How does a small protein grip a surface where oily and charged side chains sit side by side? The site on this DUF6429 domain-containing protein, from the Terrabacteria group, mixes leucine, phenylalanine and tyrosine with aspartate, glutamate and arginine. A binder has to cover the first set without stranding the second away from water.

The target sequence: MEWDTDKIDEMALAVMFFSMFDEKLFDDTYYARMWKGLSWAITDRMHEKGWIADPRSKNKSVVVSEEGRKLAEELAVKYFARK

The starting design, a 94-residue minibinder: SDNEFIGVKLEDEKSEVGKELAQAIIEQQKKEGPAKFKKKLKTVKTVIVGDFVFVLHKVEDGKFIAYVKDLKKDEYFKSVLDGSKLTITPIKKQ

Backbone model:
């Protein structure tokens, strides 16, 4: 069975929007992170796509790029918002 | 010009993590081009560059100031982009 990995990653990112949180860096600067919980295959592809930092670390969360955060919100609205 | 490559200046040339950051910056602008990368550092709140994250803090006198975190080590920097010159200074987390 060959799977549409782009669709899988899109759906995963849409769901992960609800797992994102802000972390303080310095002063009033914040950046987005998301909790890990998906397979390495999915998170490696998300990293290749520029949505998240390298998921291969010991941290339980990973940094989300601004592109990744904005797309996650857009996809969450597209798929999950009630009309 | 927008096509001019960013030159990296390390205020602490003995910082091994600072050297890794400088190399990551060089590689990223080769990958996506200096104009696109430079625009990202000026306009995008959170930019991932290799194993580092840049978080834009403020613009002061035409200089773009960001905080930088190493995502695998507990090391931090301040970056100041002035034209095509990017100055990197180690800082301590408060």
């Amino acid at each position: 069975m060959e799977w549409d990995t782009d669709k899988i990653d899109e759906m995963a990112l849409a769901v992960m929007f609800f797992s994102m949180f802000d972390e303080k860096l310095f002063d009033d600067t914040y950046y987005a992170r998301m909790w890990k919980g998906l397979s390495w295959a999915i998170t490696d592809r998300m990293h290749e796509k520029g949505w998240i930092a390298d998921p291969r670390s010991k941290n339980k969360s990973v940094v989300v790029s601004e592109e990744g955060r904005k797309l996650a919100e857009e996809l969450a609205v597209k798929y999950f918002a009630r009309k | 010009s927008d096509n001019e490559f960013i030159g990296v200046k390390l205020e602490d040339e003995k910082s091994e993590v600072g050297k890794e950051l400088a190399q990551a910056i060089i590689e990223q602008q080769k990958k996506e081009g200096p104009a696109k990368f430079k625009k990202k550092l000026k306009t995008v709140k959170t930019v991932i560059v290799g194993d580092f994250v840049f978080v834009l803090h403020k613009v002061e006198d035409g200089k773009f100031i960001a905080y930088v975190k190493d995502l695998k080590k507990d090391e931090y920097f301040k970056s100041v982009l002035d034209g095509s010159k990017l100055t990197i200074t180690p800082i301590k987390k408060q």

The binder lays its strands and loops across the target's L25, F26, T29 and Y31, over a stretch around A53 and V63, and up to E66. Each candidate is built on the best design so far, called the reference, and compared with it. Every structure and outcome here comes from computation, and none from a measurement.

The first candidate makes the changes D51E and K72G, and in a word, the prediction is: worse. In the reference, both binder loop residues sit by the target's D54, where K72 forms a salt bridge and D51 brings a like charge close. The candidate has no reliable pose. Glycine cannot make the bridge and glutamate keeps the negative charge, so a poorer charge balance is a plausible cause.

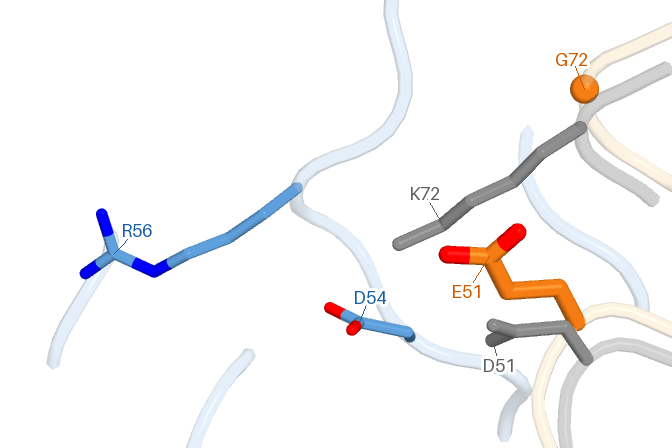
K72G and D51E near the target's D54 and R56, with old side chains gray, new ones orange and target residues blue. These views use one predicted model apiece and draw its polar contacts as dashes; the discussion ignores those that don't recur across predictions.

Next come Y67E and I91V. Relative to the reference, this pair is predicted to bind far worse. The binder's Y67, on strand 4, rests against the target's L25, F26 and T29 and hydrogen bonds to D27, while I91 leans on F26. No dependable pose emerges. Glutamate would put a negative charge beside oily residues and an aspartate, though the smaller valine may also contribute.

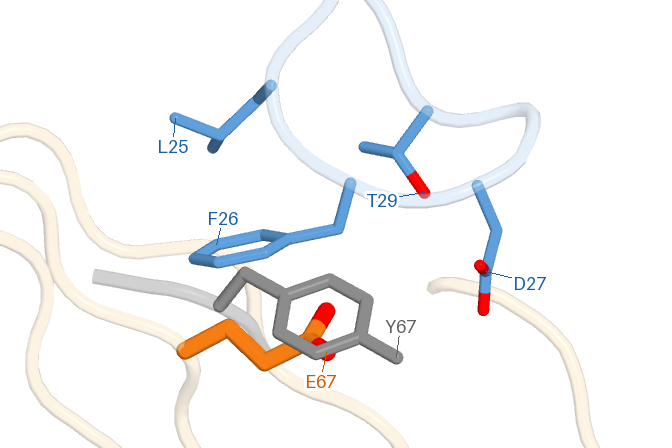
Y67E with the target's L25, F26, D27 and T29.

For the K72T and K92V candidate, the modelled interface binds far worse. The binder's K92 only grazes the target's F26, whereas K72 supplies the salt bridge to D54, which threonine cannot replace. That makes K72T the likelier culprit, but the placement is too uncertain to confirm it.

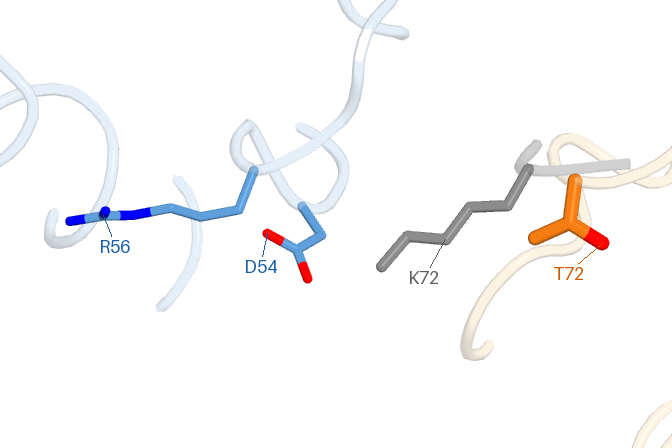
K72T beside the target's D54 and R56.

Now take Y76W with K93R. Predicted outcome: a large loss of affinity. The binder's Y76, on strand 5, covers the target's L25 and F26, and K93 lies against F26. Both changes preserve the general chemistry while adding bulk, yet the binder no longer settles convincingly. Space around F26 may be limited.

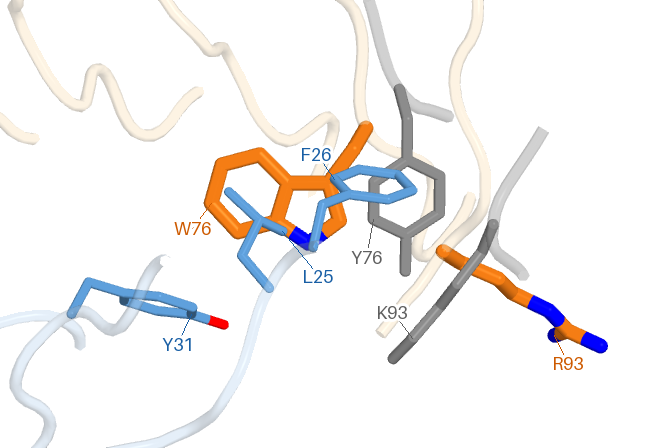
K93R and Y76W, laid onto the reference pose, with the target's L25, F26 and Y31.

With K45M and K93N, interaction with the target is expected to be strongly disfavoured. The binder's K45 just brushes the target's Y30 and E66, and K93 offers F26 a long hydrocarbon stem that asparagine lacks. The new pose is uncertain. Lost packing could matter, as could removing two positive charges opposite an acidic site.

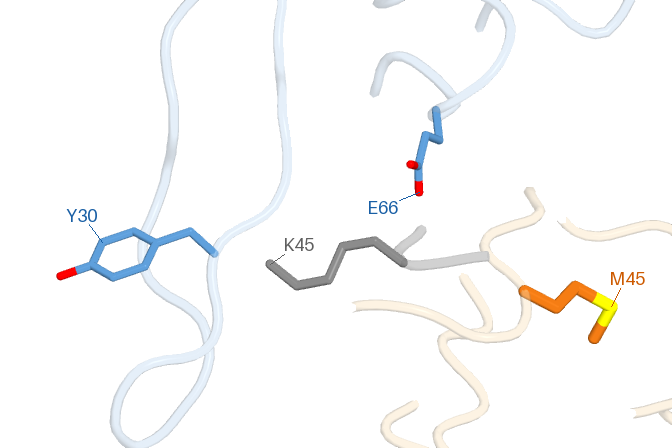
K45M, laid onto the reference pose, near the target's Y30 and E66.

If I had to sum up the prediction for Y67L with L71I, it would be: much worse. Leucine keeps binder position 67 oily but gives up the ring and the hydroxyl that can hydrogen bond to the target's D27. Isoleucine reshapes a loop residue that touches the target's V63. With no trustworthy pose, I can only suggest that oiliness alone is not enough at 67.

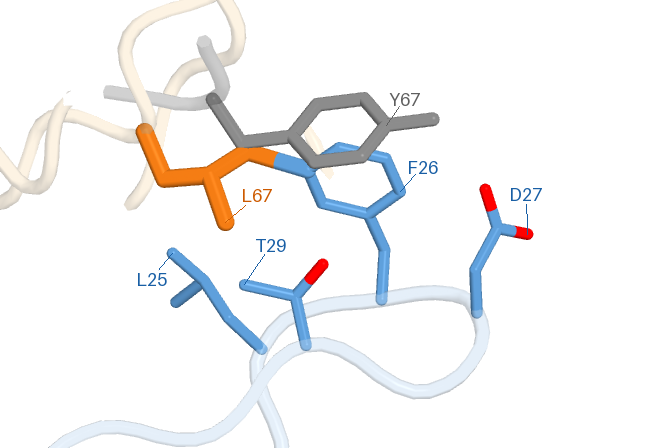
Y67L against the target's L25, F26, D27 and T29.

Compared with the reference, Y67A with K72R is computed to bind far worse, and its placement is unresolved. Arginine could in principle still pair with the target's D54, but alanine removes nearly all of the side chain that covered L25, F26 and T29. Each replacement of Y67 has fared badly, which points to the tyrosine, although each came with a second change.

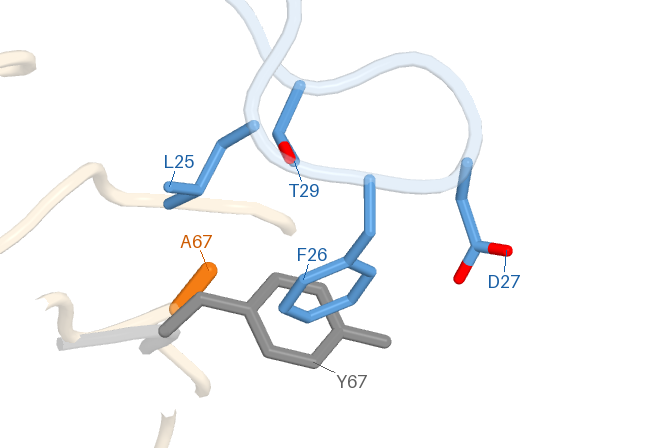
Y67A facing the target's L25, F26, D27 and T29.

For the V44A and I91H candidate, the interface is predicted to bind better. Both binder loop positions keep their partners: A44 sits against the target's E66, and H91 against F26. Alanine puts less oily surface beside a carboxylate, and histidine offers a ring to a ring, but the unchanged contacts do not reveal which helps. This becomes the reference, with both changes carried forward.

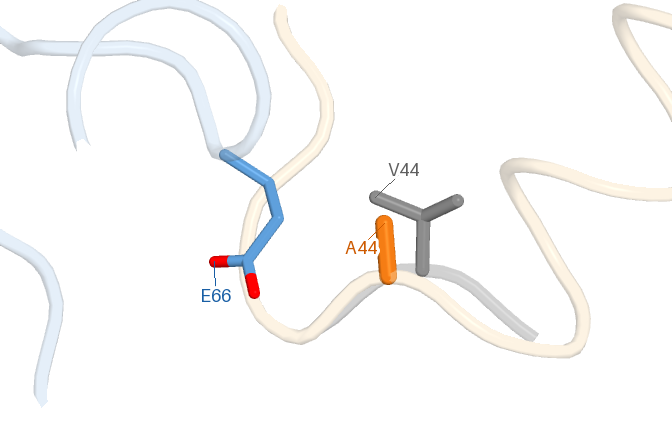
V44A next to the target's E66.

The next candidate combines K45R and V55E. The forecast is a steep drop in affinity. The binder's V55, on strand 3, nestles among the target's L25, T29 and Y31, where a glutamate would probably be costly to bury. K45R retains the charge at a marginal contact, so it is the lesser suspect. No credible pose is available to check.

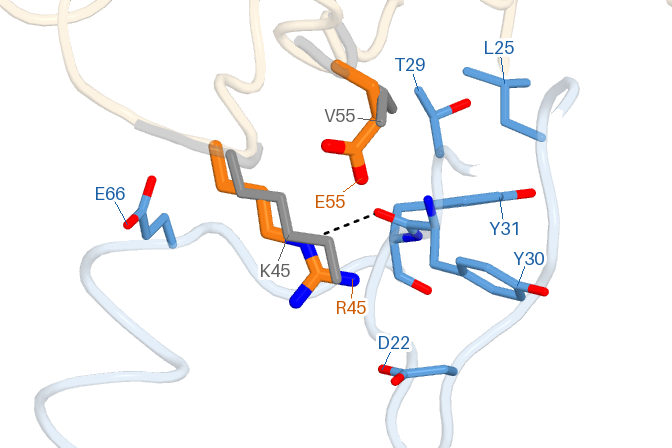
V55E and K45R with the target's D22, L25, T29, Y30, Y31 and E66.

With D51Q and V55T, the modelled interaction is heavily disfavoured. The binder's Q51 removes the like charge near the target's D54 but finds no lasting contact. T55 still touches T29 but loses L25 and Y31, and the binder's H57 also comes away from T29. Threonine is about the size of valine, so this result and the previous one suggest that position 55 needs to be nonpolar.

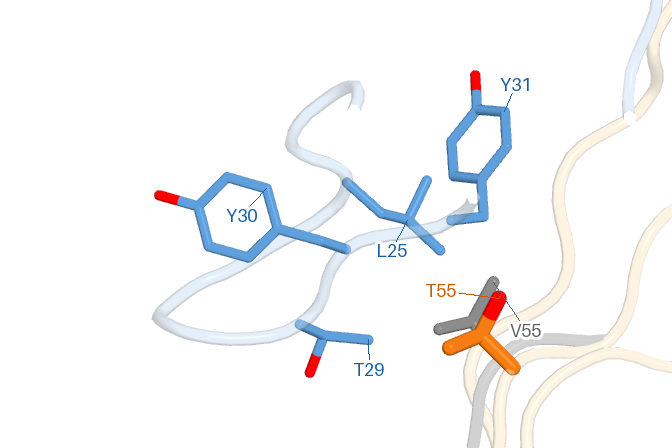
V55T among the target's L25, T29, Y30 and Y31.

One word covers the prediction for K45S with I48M: worse. The binder's S45 gains hydrogen bonds to the target's E66, including one involving backbone, and T46 picks up S65. On strand 2, M48 keeps the target's I52, A53 and S65 but trades V63 for G50, and the binder's L71 loses V63 too. Flexible methionine may fit less well than branched isoleucine. Whatever the cause, the extra hydrogen bonds do not make up for it.

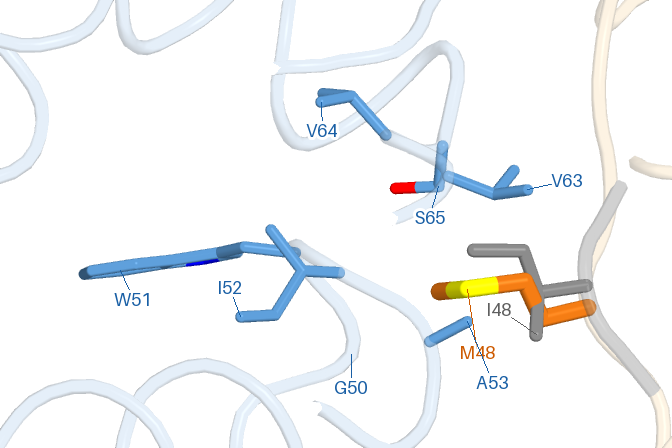
I48M with the target's G50, I52, A53, V63 and S65.

Against the reference, I48A with L71F is expected to bind far worse. Alanine removes most of the binder side chain that spans the target's I52, A53, V63 and S65, while phenylalanine enlarges the other residue bordering V63. The pose becomes unreliable, so added bulk at 71 apparently cannot stand in for the bulk lost at 48.

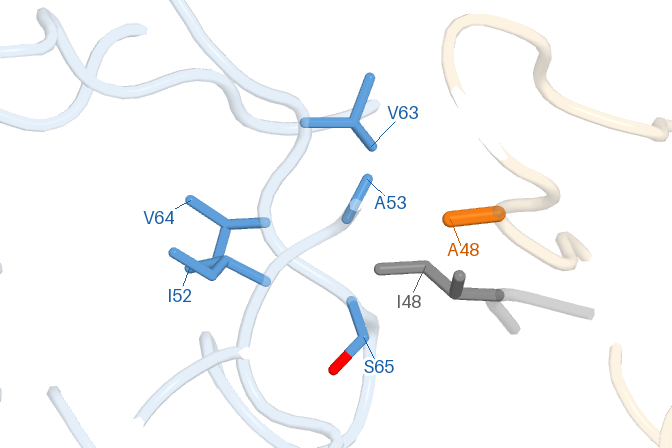
I48A opposite the target's I52, A53, V63, V64 and S65.

For the L71N and Y76F candidate, the computed interface binds better. The binder's N71 exchanges leucine's contact with the target's V63 for a hydrogen bond to the backbone of D54, a natural job for an amide. F76 still covers L25 and F26, so the hydroxyl looks dispensable there.

Elsewhere, the binder's T46 gains the target's S65, K69 gains Y31, and H57 switches from packing to hydrogen bonding with T29. I48 lets go of V63, which suggests that this contact is not essential. Either change could drive the improvement, and both go into the new reference.

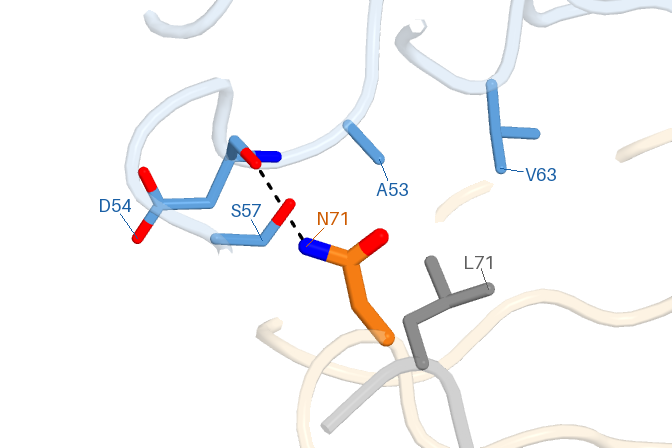
L71N with the target's A53, D54, S57 and V63.

Consider I48G with N71V. Predicted outcome: a major loss of affinity. The binder's G48 hardly reaches the target's A53 and V63, and V71 gives up the D54 hydrogen bond to lie against Y31. The whole pose moves. The binder's K31 now forms a salt bridge with D54 and K45 engages E66, but A44 and T46 lose their hold, including T46's backbone hydrogen bond with E66. I infer that I48, N71 or both help keep the binder aligned.

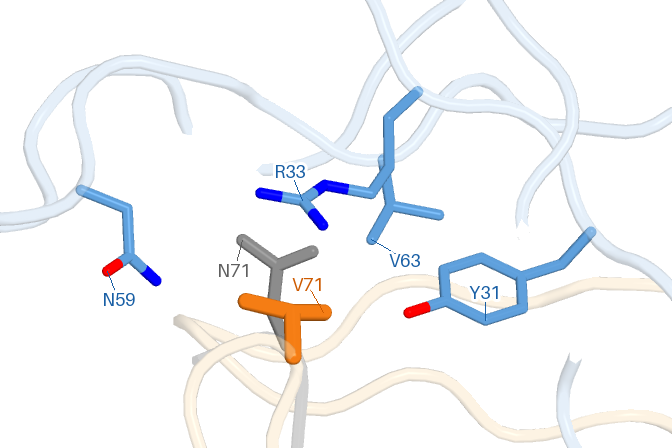
N71V, with the previous binder laid onto the new pose, near the target's Y31, R33, N59 and V63.

With A44P and H91L, binding is predicted to be strongly disfavoured, and no pose is well defined. Proline restricts the binder's backbone where A44 meets the target's E66, close to the T46 hydrogen bond. Leucine removes the ring beside F26. Since isoleucine served at 91 in the starting design, I suspect the proline more, though the pair cannot be separated.

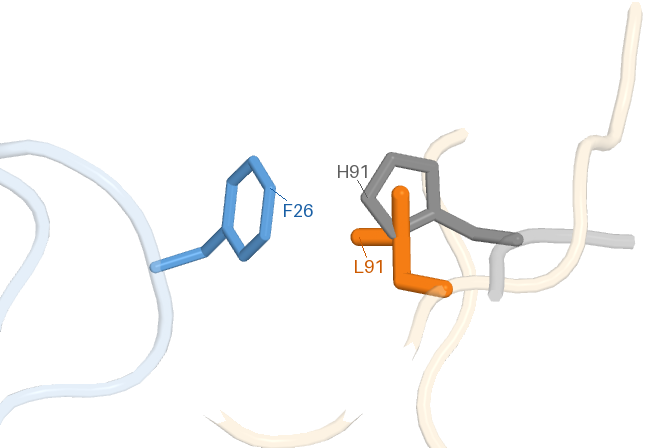
H91L beside the target's F26.

My one-word summary of the prediction for A66Y with K69R is: better. Both lie on the binder's strand 4. R69 keeps lysine's contacts with the target's L25 and Y31 and adds a hydrogen bond to Y31, while still sitting near the like charge of R33. Binder position 66 makes no persistent contact as either alanine or tyrosine. The new bond is the visible explanation, but an indirect effect of Y66 is possible. Both changes are kept.

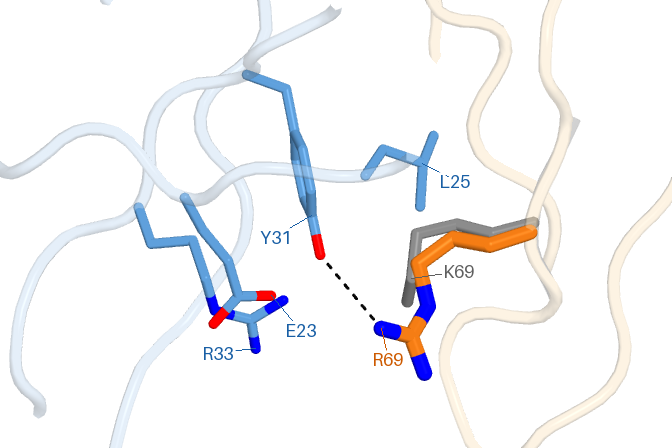
K69R with the target's E23, L25, Y31 and R33.

That candidate is the best overall, carrying V44A, A66Y, K69R, L71N, Y76F and I91H. Its interface is modelled with confidence, and it is predicted to bind far better than the start.

The final sequence: SDNEFIGVKLEDEKSEVGKELAQAIIEQQKKEGPAKFKKKLKTAKTVIVGDFVFVLHKVEDGKFIYYVRDNKKDEFFKSVLDGSKLTITPHKKQ

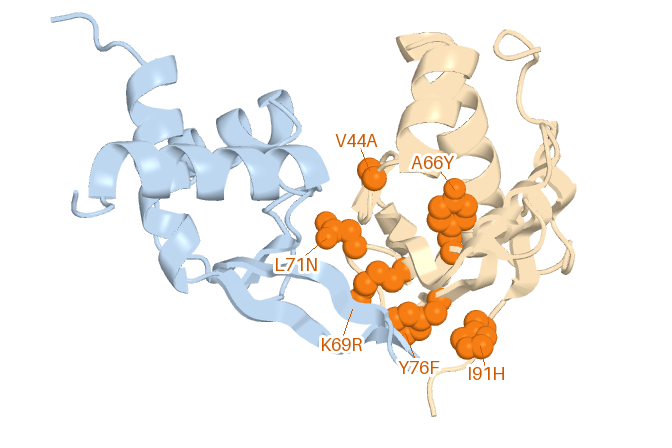
The final complex, with the target pale blue, the binder pale orange and side chains that differ from the start shown as orange spheres.

So what does this target want? Because the changes came in pairs, these preferences are inferences. Over the target's L25, F26, T29 and Y31, the predictions favor close-fitting cover: nonpolar V55, tyrosine at 67 with its hydrogen bond to D27, and F76, with H91 and K93 flanking F26. The binder's H57 and R69 add hydrogen bonds to T29 and Y31.

Across the rest of the site, they favor branched I48 against the target's I52, A53 and S65, V53 against V63, and a small A44 beside T46's backbone bond to E66. The target's D54 is best served by a positive K72 for its side chain and the amide of N71 for its backbone.

The predictions argue against polar residues at binder position 55, replacing Y67, shrinking I48 and removing the charge at 72. More tentatively, avoid proline at 44 and extra bulk at 76 and 93. New hydrogen bonds look most useful when the packing around them survives.